User: The target is a TetR family transcriptional regulator from Psychrobacter.

Target sequence: MDARTKILNAASELFLEGGGDALSVRAISKRAGLSTIGIYSHFQGKQGILDALYIEGFNLVREAMDVIPEGRANKEQVLEACLGYLNVGEKYEAHYRLIFGESDAGYQPSIEAIAARDSAFSKLVRVAGSYLLEDASVTQRRQIALDIWAIVHGYVSISHHVVFADELELDWKTMALRVVEVQLDASDLTKAKYQ

Starting nanobody, numbered sequentially along the chain: QVQLVESGGGLVQPGGSLRLSCAASGFMFELFAMNWVRQPPGKGLEWVSDISEDGSSTTYADSVEGRFTIIRDNDKKMVYLQMTSLKTEDTAVYYCARGIRLRISGSDSFLIRYEGQGTQVTVSS

This is the structural model for those sequences.
Amino acid sequence: MDARTKILNAASELFLEGGGDALSVRAISKRAGLSTIGIYSHFQGKQGILDALYIEGFNLVREAMDVIPEGRANKEQVLEACLGYLNVGEKYEAHYRLIFGESDAGYQPSIEAIAARDSAFSKLVRVAGSYLLEDASVTQRRQIALDIWAIVHGYVSISHHVVFADELELDWKTMALRVVEVQLDASDLTKAKYQ
Amino acid sequence: QVQLVESGGGLVQPGGSLRLSCAASGFMFELFAMNWVRQPPGKGLEWVSDISEDGSSTTYADSVEGRFTIIRDNDKKMVYLQMTSLKTEDTAVYYCARGIRLRISGSDSFLIRYEGQGTQVTVSS
Repeated sequence: MDARTKILNAASELFLEGGGDALSVRAISKRAGLSTIGIYSHFQGKQGILDALYIEGFNLVREAMDVIPEGRANKEQVLEACLGYLNVGEKYEAHYRLIFGESDAGYQPSIEAIAARDSAFSKLVRVAGSYLLEDASVTQRRQIALDIWAIVHGYVSISHHVVFADELELDWKTMALRVVEVQLDASDLTKAKYQ
Repeated sequence: QVQLVESGGGLVQPGGSLRLSCAASGFMFELFAMNWVRQPPGKGLEWVSDISEDGSSTTYADSVEGRFTIIRDNDKKMVYLQMTSLKTEDTAVYYCARGIRLRISGSDSFLIRYEGQGTQVTVSS
């Protein structure tokens, strides 16, 4: 395991244990088994480490939605993308909480980190929005993507919650996908109504 | 691009053994549960087995339980199906597939994705 990976893994572990307040170059250095000079040779301090985790988190989300529709997405393709998203939320809790949840109050993403965020969201809009018919507006396509995101984000967030995680069954990802399916079916009924 | 390449099929006699392999590429393999499905001659796709993302949980169709073992290697990005006590009714094209057994509403299919050509298993005396 290379030094860069050791540093990011240490930061992820510390973040899960104590949130943004647990992250310091000294704490990361100790956990990773590297000197603070070794940390600075790979990252520009805490800001650089947070930017790398933020970028990595959004890249994981974007890459897990590995559906490339040619034309309209079908229901299966949207659900496949959602499954990828849910799996990232399950496997990469520290990244997920950093990018969508409990970030350090002082953290301001770099321009590169913002670009990664925008790229992941654009992927969701492309996949989910392409479910709608060819005459759907840009606004309608963004809205269905936001609705689907709210569903999958909600289930991941609940699954991470110390108090409420026990309310979810072991198959909570399947529950999330069923609700996404209901949303897709509802959009089909609305189209049929207006046509 | 998701790619799944199946191999290891062949002609065996009843009671024989065979090990199928699936090489995965183009996706974050360790994020996804993996499946074997099969298509017997003149029939539709039939689910055979699945294995969880970390390999800790496996399930099998009733018709193959006790005879087939699914295994995964996340480092090599491989899925295997070890088949023993083969029967003529196991004759099929076998496909490796990514996904879960979530039945899609308004369809007879599951949220299971396969991309390969499959590998032919023929069990005959």

Expert: The structures and binding effects described here may be plausible, but all are computed rather than measured.

User: What does tyrosine in place of the binder's Arg98 do?

Expert: It is predicted to be severely damaging. Arg98 forms salt bridges with the target's Asp66 and Glu80, and the tyrosine variant has no reliable pose. A neutral ring probably cannot replace a positive charge between these acids.

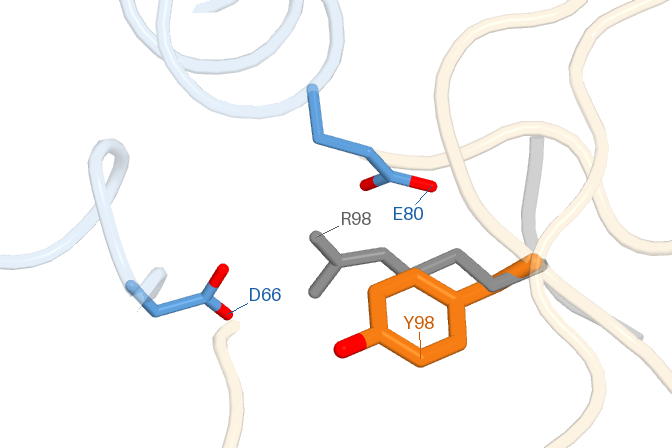
Tyrosine (orange) in place of Arg98 (gray), overlaid on the parent's pose, with target Asp66 and Glu80 in blue. Dashes in these pictures mark polar contacts in a single prediction; some don't hold up in repeat predictions, and the text doesn't count them.

User: And glutamine in place of the binder's Phe32?

Expert: This too is predicted to be highly damaging. Phe32 rests against Gly84 in a target helix, where the lack of a side chain leaves room for a ring. The variant cannot be placed with confidence, perhaps because a flexible, polar amide covers that surface poorly.

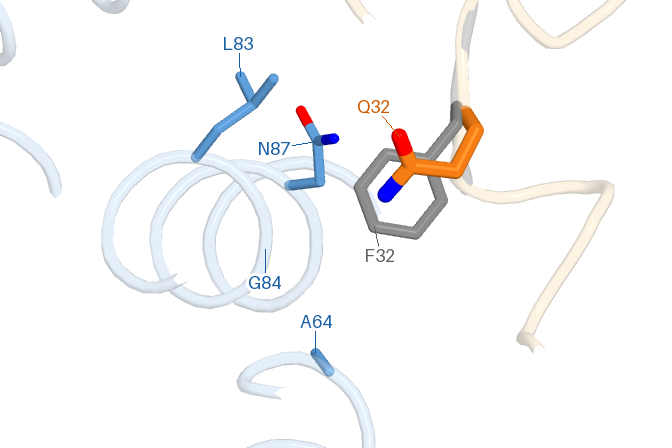
Glutamine in place of Phe32, overlaid on the parent's pose, with target Leu83 and Gly84.

User: What about asparagine in place of Arg98?

Expert: The predicted effect is again severely damaging, so the starting design remains the parent. No dependable pose emerges. Short and uncharged, asparagine seems unable to reproduce arginine's pairing with the target's Asp66 and Glu80.

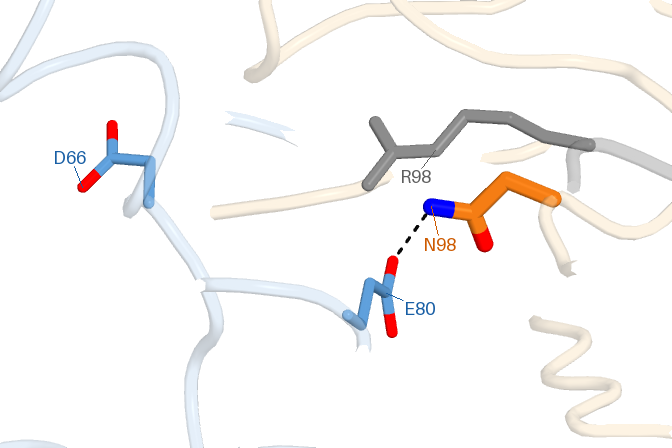
Asparagine in place of Arg98, with target Asp66 and Glu80.

User: How does leucine in place of the binder's Ile112 fare?

Expert: It is predicted to be advantageous, and this variant becomes the parent. Ile112 only grazes the target's Glu76, and leucine makes no lasting contact with the target, so the contacts do not explain the gain.

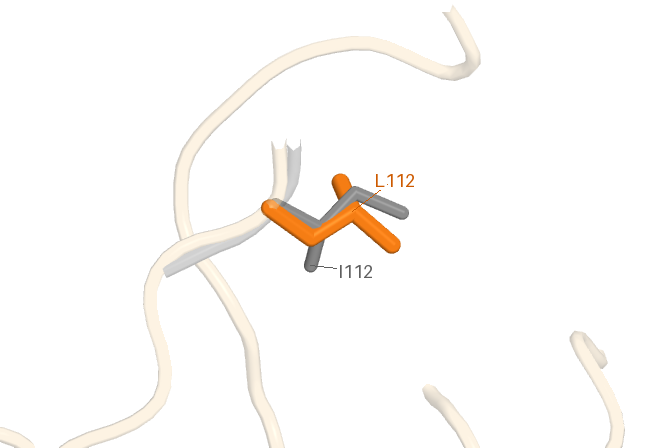
Leucine in place of Ile112, with no target residue near enough to be drawn.

User: What happens with tryptophan in place of Phe32?

Expert: This replacement is predicted to be strongly advantageous and is carried forward. In the current parent, phenylalanine lies against the target's Leu83 and Gly84. Tryptophan keeps those contacts and also reaches Glu80. Its broader ring probably covers the helix around the glycine more fully.

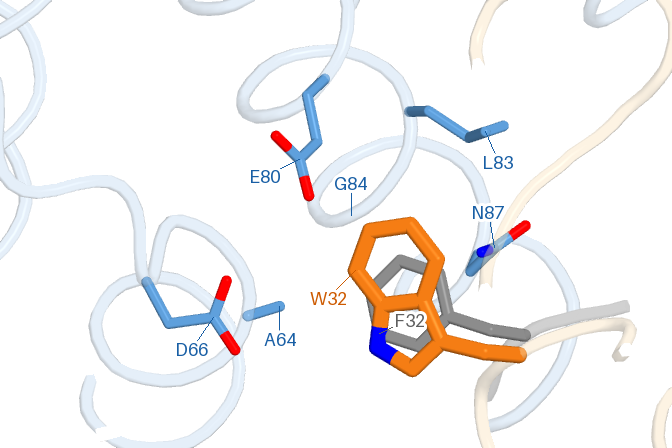
Tryptophan in place of Phe32, with target Glu80, Leu83 and Gly84.

User: And lysine in place of Arg98?

Expert: Lysine is predicted to be tolerated, with no real change, so the parent keeps arginine. The salt bridges to the target's Asp66 and Glu80 persist. Set beside tyrosine and asparagine, this suggests that a long, positively charged side chain is what matters here.

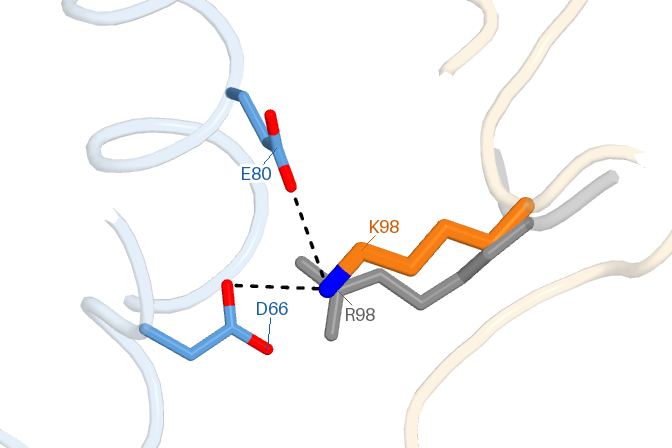
Lysine in place of Arg98, with target Asp66 and Glu80.

User: What about glycine in place of the binder's Ile104?

Expert: It is predicted to be tolerated, and the parent stands. Isoleucine sits against the target's Lys75, Glu76 and Leu79, whereas glycine merely brushes Arg178. The binder's Leu102 also loses contact with Arg178, and its Ser105 loses a backbone hydrogen bond to the target's Glu181. Why these losses cost so little is unclear.

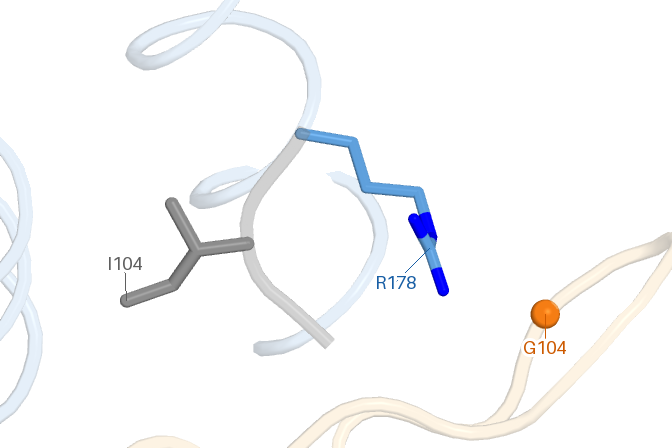
Glycine in place of Ile104, with the parent overlaid on the variant's pose near target Arg178.

User: How does tyrosine in place of the binder's Arg113 compare?

Expert: It is predicted to be damaging and is not kept. Arginine forms salt bridges with the target's Asp66 and Glu80 and lies along the latter, while tyrosine hardly reaches Glu80. The acidic patch appears to favor a positive charge here as well.

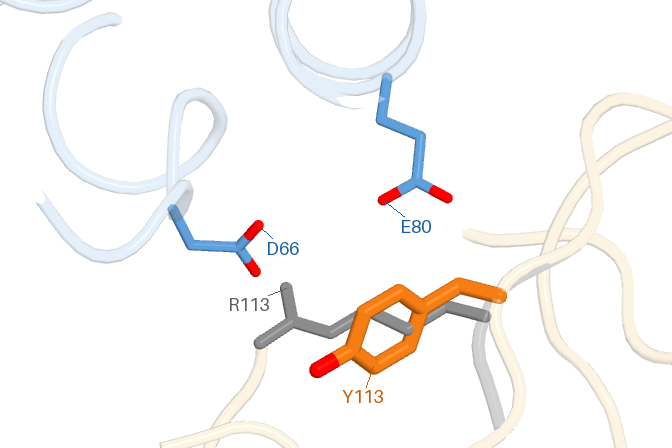
Tyrosine in place of Arg113, with target Asp66 and Glu80.

User: What does valine in place of the binder's Leu111 do?

Expert: Valine is predicted to be tolerated, without a gain, so leucine stays. Leucine nestles against the target's Glu76, Leu79 and Glu80, while the shorter valine meets only Leu79. That may suffice for a side chain that is still branched and nonpolar.

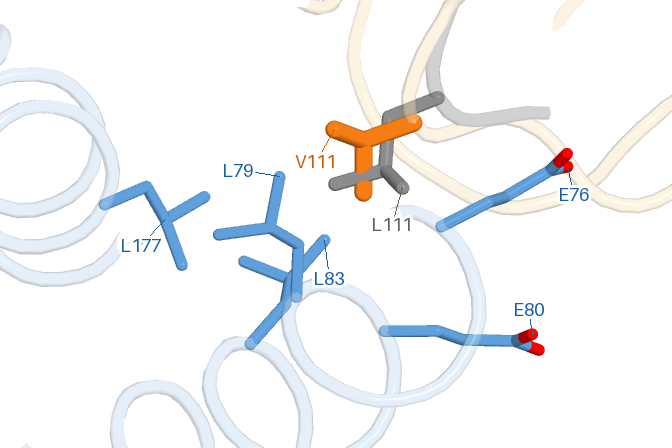
Valine in place of Leu111, with target Glu76, Leu79 and Glu80.

User: And glutamine in place of the binder's Met28?

Expert: This is also predicted to be tolerated, leaving the parent unchanged. Methionine's packing against the target's Glu63 and Ala64 gives way to a hydrogen bond with the backbone of Leu60. The binder's Arg113 also gains a hydrogen bond to the target backbone at Asp66. These polar contacts may offset the lost packing.

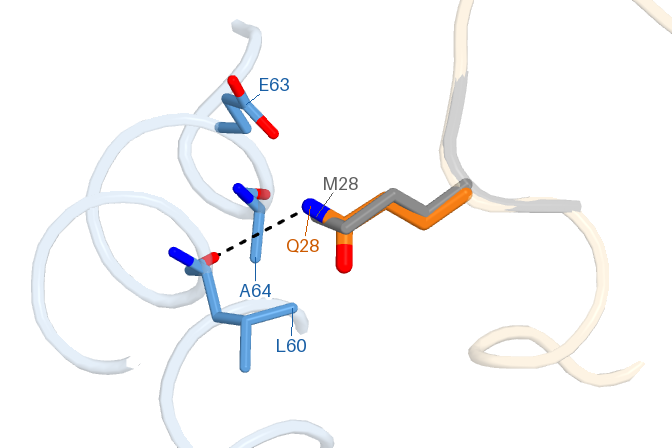
Glutamine in place of Met28, with target Leu60, Glu63 and Ala64.

User: What happens with aspartate in place of the binder's Glu30?

Expert: The replacement is predicted to be advantageous and gives the new parent. Glutamate only skims the target's Lys91 and Tyr92, but aspartate forms a salt bridge with Lys91. The shorter side chain probably holds the same charge in a better position.

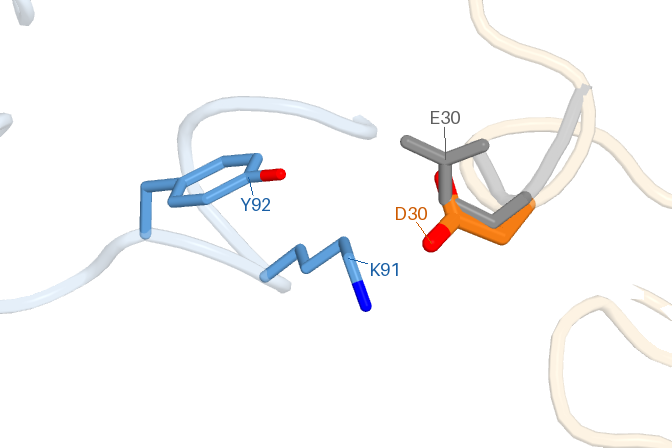
Aspartate in place of Glu30, with target Lys91 and Tyr92.

User: What about methionine in place of Leu111?

Expert: Methionine is predicted to be highly damaging. It keeps contact with the target's Leu79 but trades Glu76 and Glu80 for Leu83 and Leu177, while the binder's Ser105 gains packing against the target's Glu181. These contacts do not readily explain so large a penalty, though an unbranched, flexible chain may fit less well than leucine or valine.

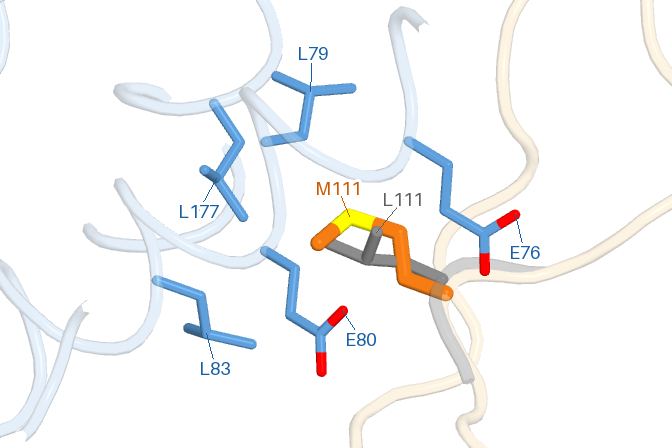
Methionine in place of Leu111, with target Glu76, Leu79, Glu80, Leu83 and Leu177.

User: And lysine in place of Leu111?

Expert: A severely damaging effect is predicted. Lysine loses leucine's packing and finds no stable partner on the target. The pose shifts, and the binder's Ile104 comes away from the target's Lys75, Glu76 and Leu79. Despite the nearby glutamates, this leucine-lined site probably disfavors a long, charged side chain.

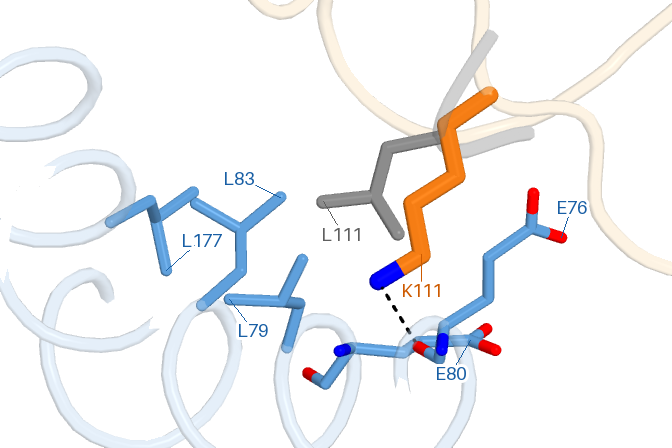
Lysine in place of Leu111, with target Glu76, Leu79 and Glu80.

User: How does isoleucine in place of Met28 fare?

Expert: It is predicted to be tolerated, about level with the parent, which keeps methionine. Isoleucine touches the target's Glu63 but no longer Ala64, and the binder's Ser105 loses its backbone hydrogen bond to the target's Lys75. As with glutamine, methionine's exact contacts seem dispensable.

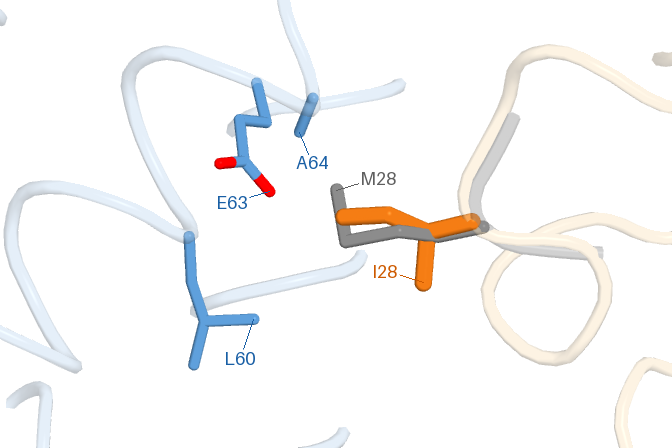
Isoleucine in place of Met28, with target Leu60, Glu63 and Ala64.

User: What does glutamine in place of Leu111 do?

Expert: It is predicted to be strongly damaging. Of leucine's target partners, only Leu79 remains. The binder's Trp32 also loses the target's Glu80, and its Ile104 loses Lys75 and Leu79. Valine likewise touches only Leu79 yet is tolerated, so glutamine's polarity or shape is the likelier cause.

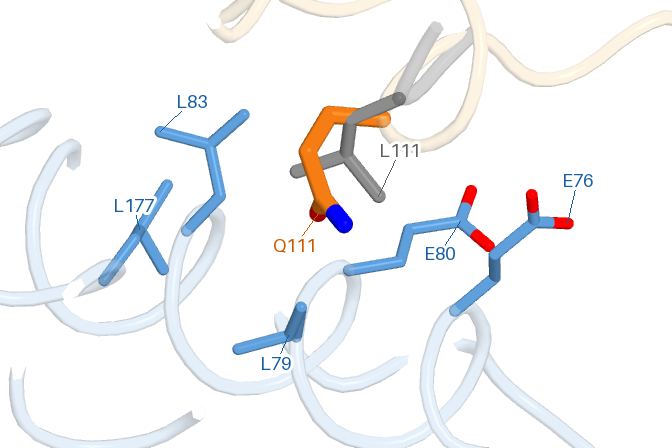
Glutamine in place of Leu111, with target Glu76, Leu79 and Glu80.

User: And arginine in place of Leu111?

Expert: Arginine is predicted to be severely damaging as well, and the parent retains leucine. Whereas leucine fits against the target's Glu76, Leu79 and Glu80, this variant yields no trustworthy pose. Its length and charge probably suit the site as poorly as lysine's.

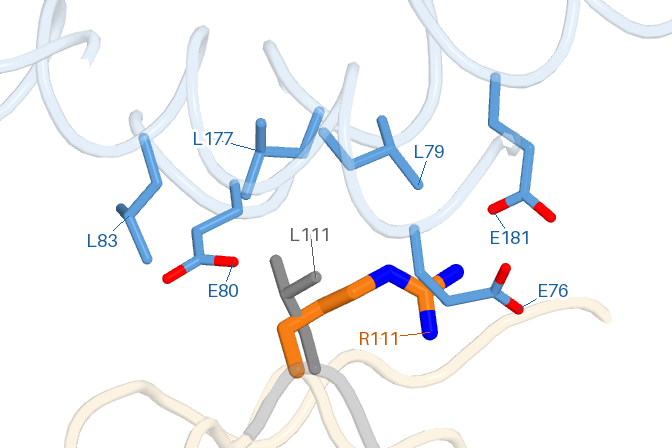
Arginine in place of Leu111, with target Glu76, Leu79, Glu80 and Glu181.

User: Which design ranks best overall?

Expert: It combines aspartate in place of Glu30, tryptophan in place of Phe32 and leucine in place of Ile112. Together they are predicted to be strongly advantageous over the start, and the interface is modelled with confidence.

Final sequence: QVQLVESGGGLVQPGGSLRLSCAASGFMFDLWAMNWVRQPPGKGLEWVSDISEDGSSTTYADSVEGRFTIIRDNDKKMVYLQMTSLKTEDTAVYYCARGIRLRISGSDSFLLRYEGQGTQVTVSS

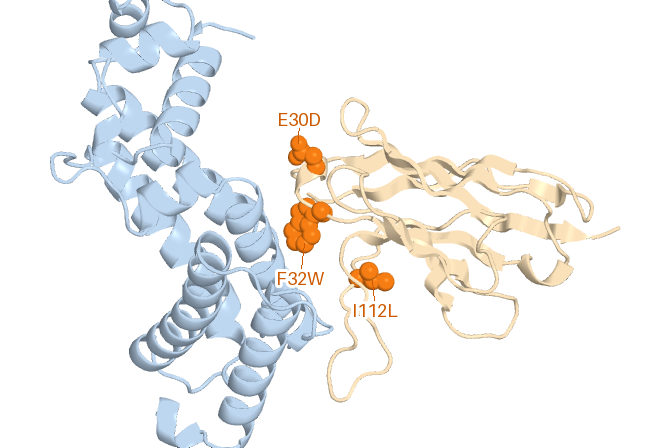
The whole final complex, with the target pale blue, the binder pale orange and the replaced side chains as orange spheres.

User: What does this target want from a binder?

Expert: The predictions favor positive charges facing the target's Asp66 and Glu80, with arginine or lysine at binder position 98 and arginine at 113. They also favor a broad aromatic ring at 32 over the target's Gly84, a short acidic side chain at 30 beside its Lys91, and a compact, branched, nonpolar side chain at 111 against its Leu79. Leucine is preferred to isoleucine at 112 for no evident reason, while 28 and 104 accept the replacements tried.

The predictions argue against neutral replacements at 98 or 113, glutamine at 32, and long, flexible or polar side chains at 111, even one as hydrophobic as methionine.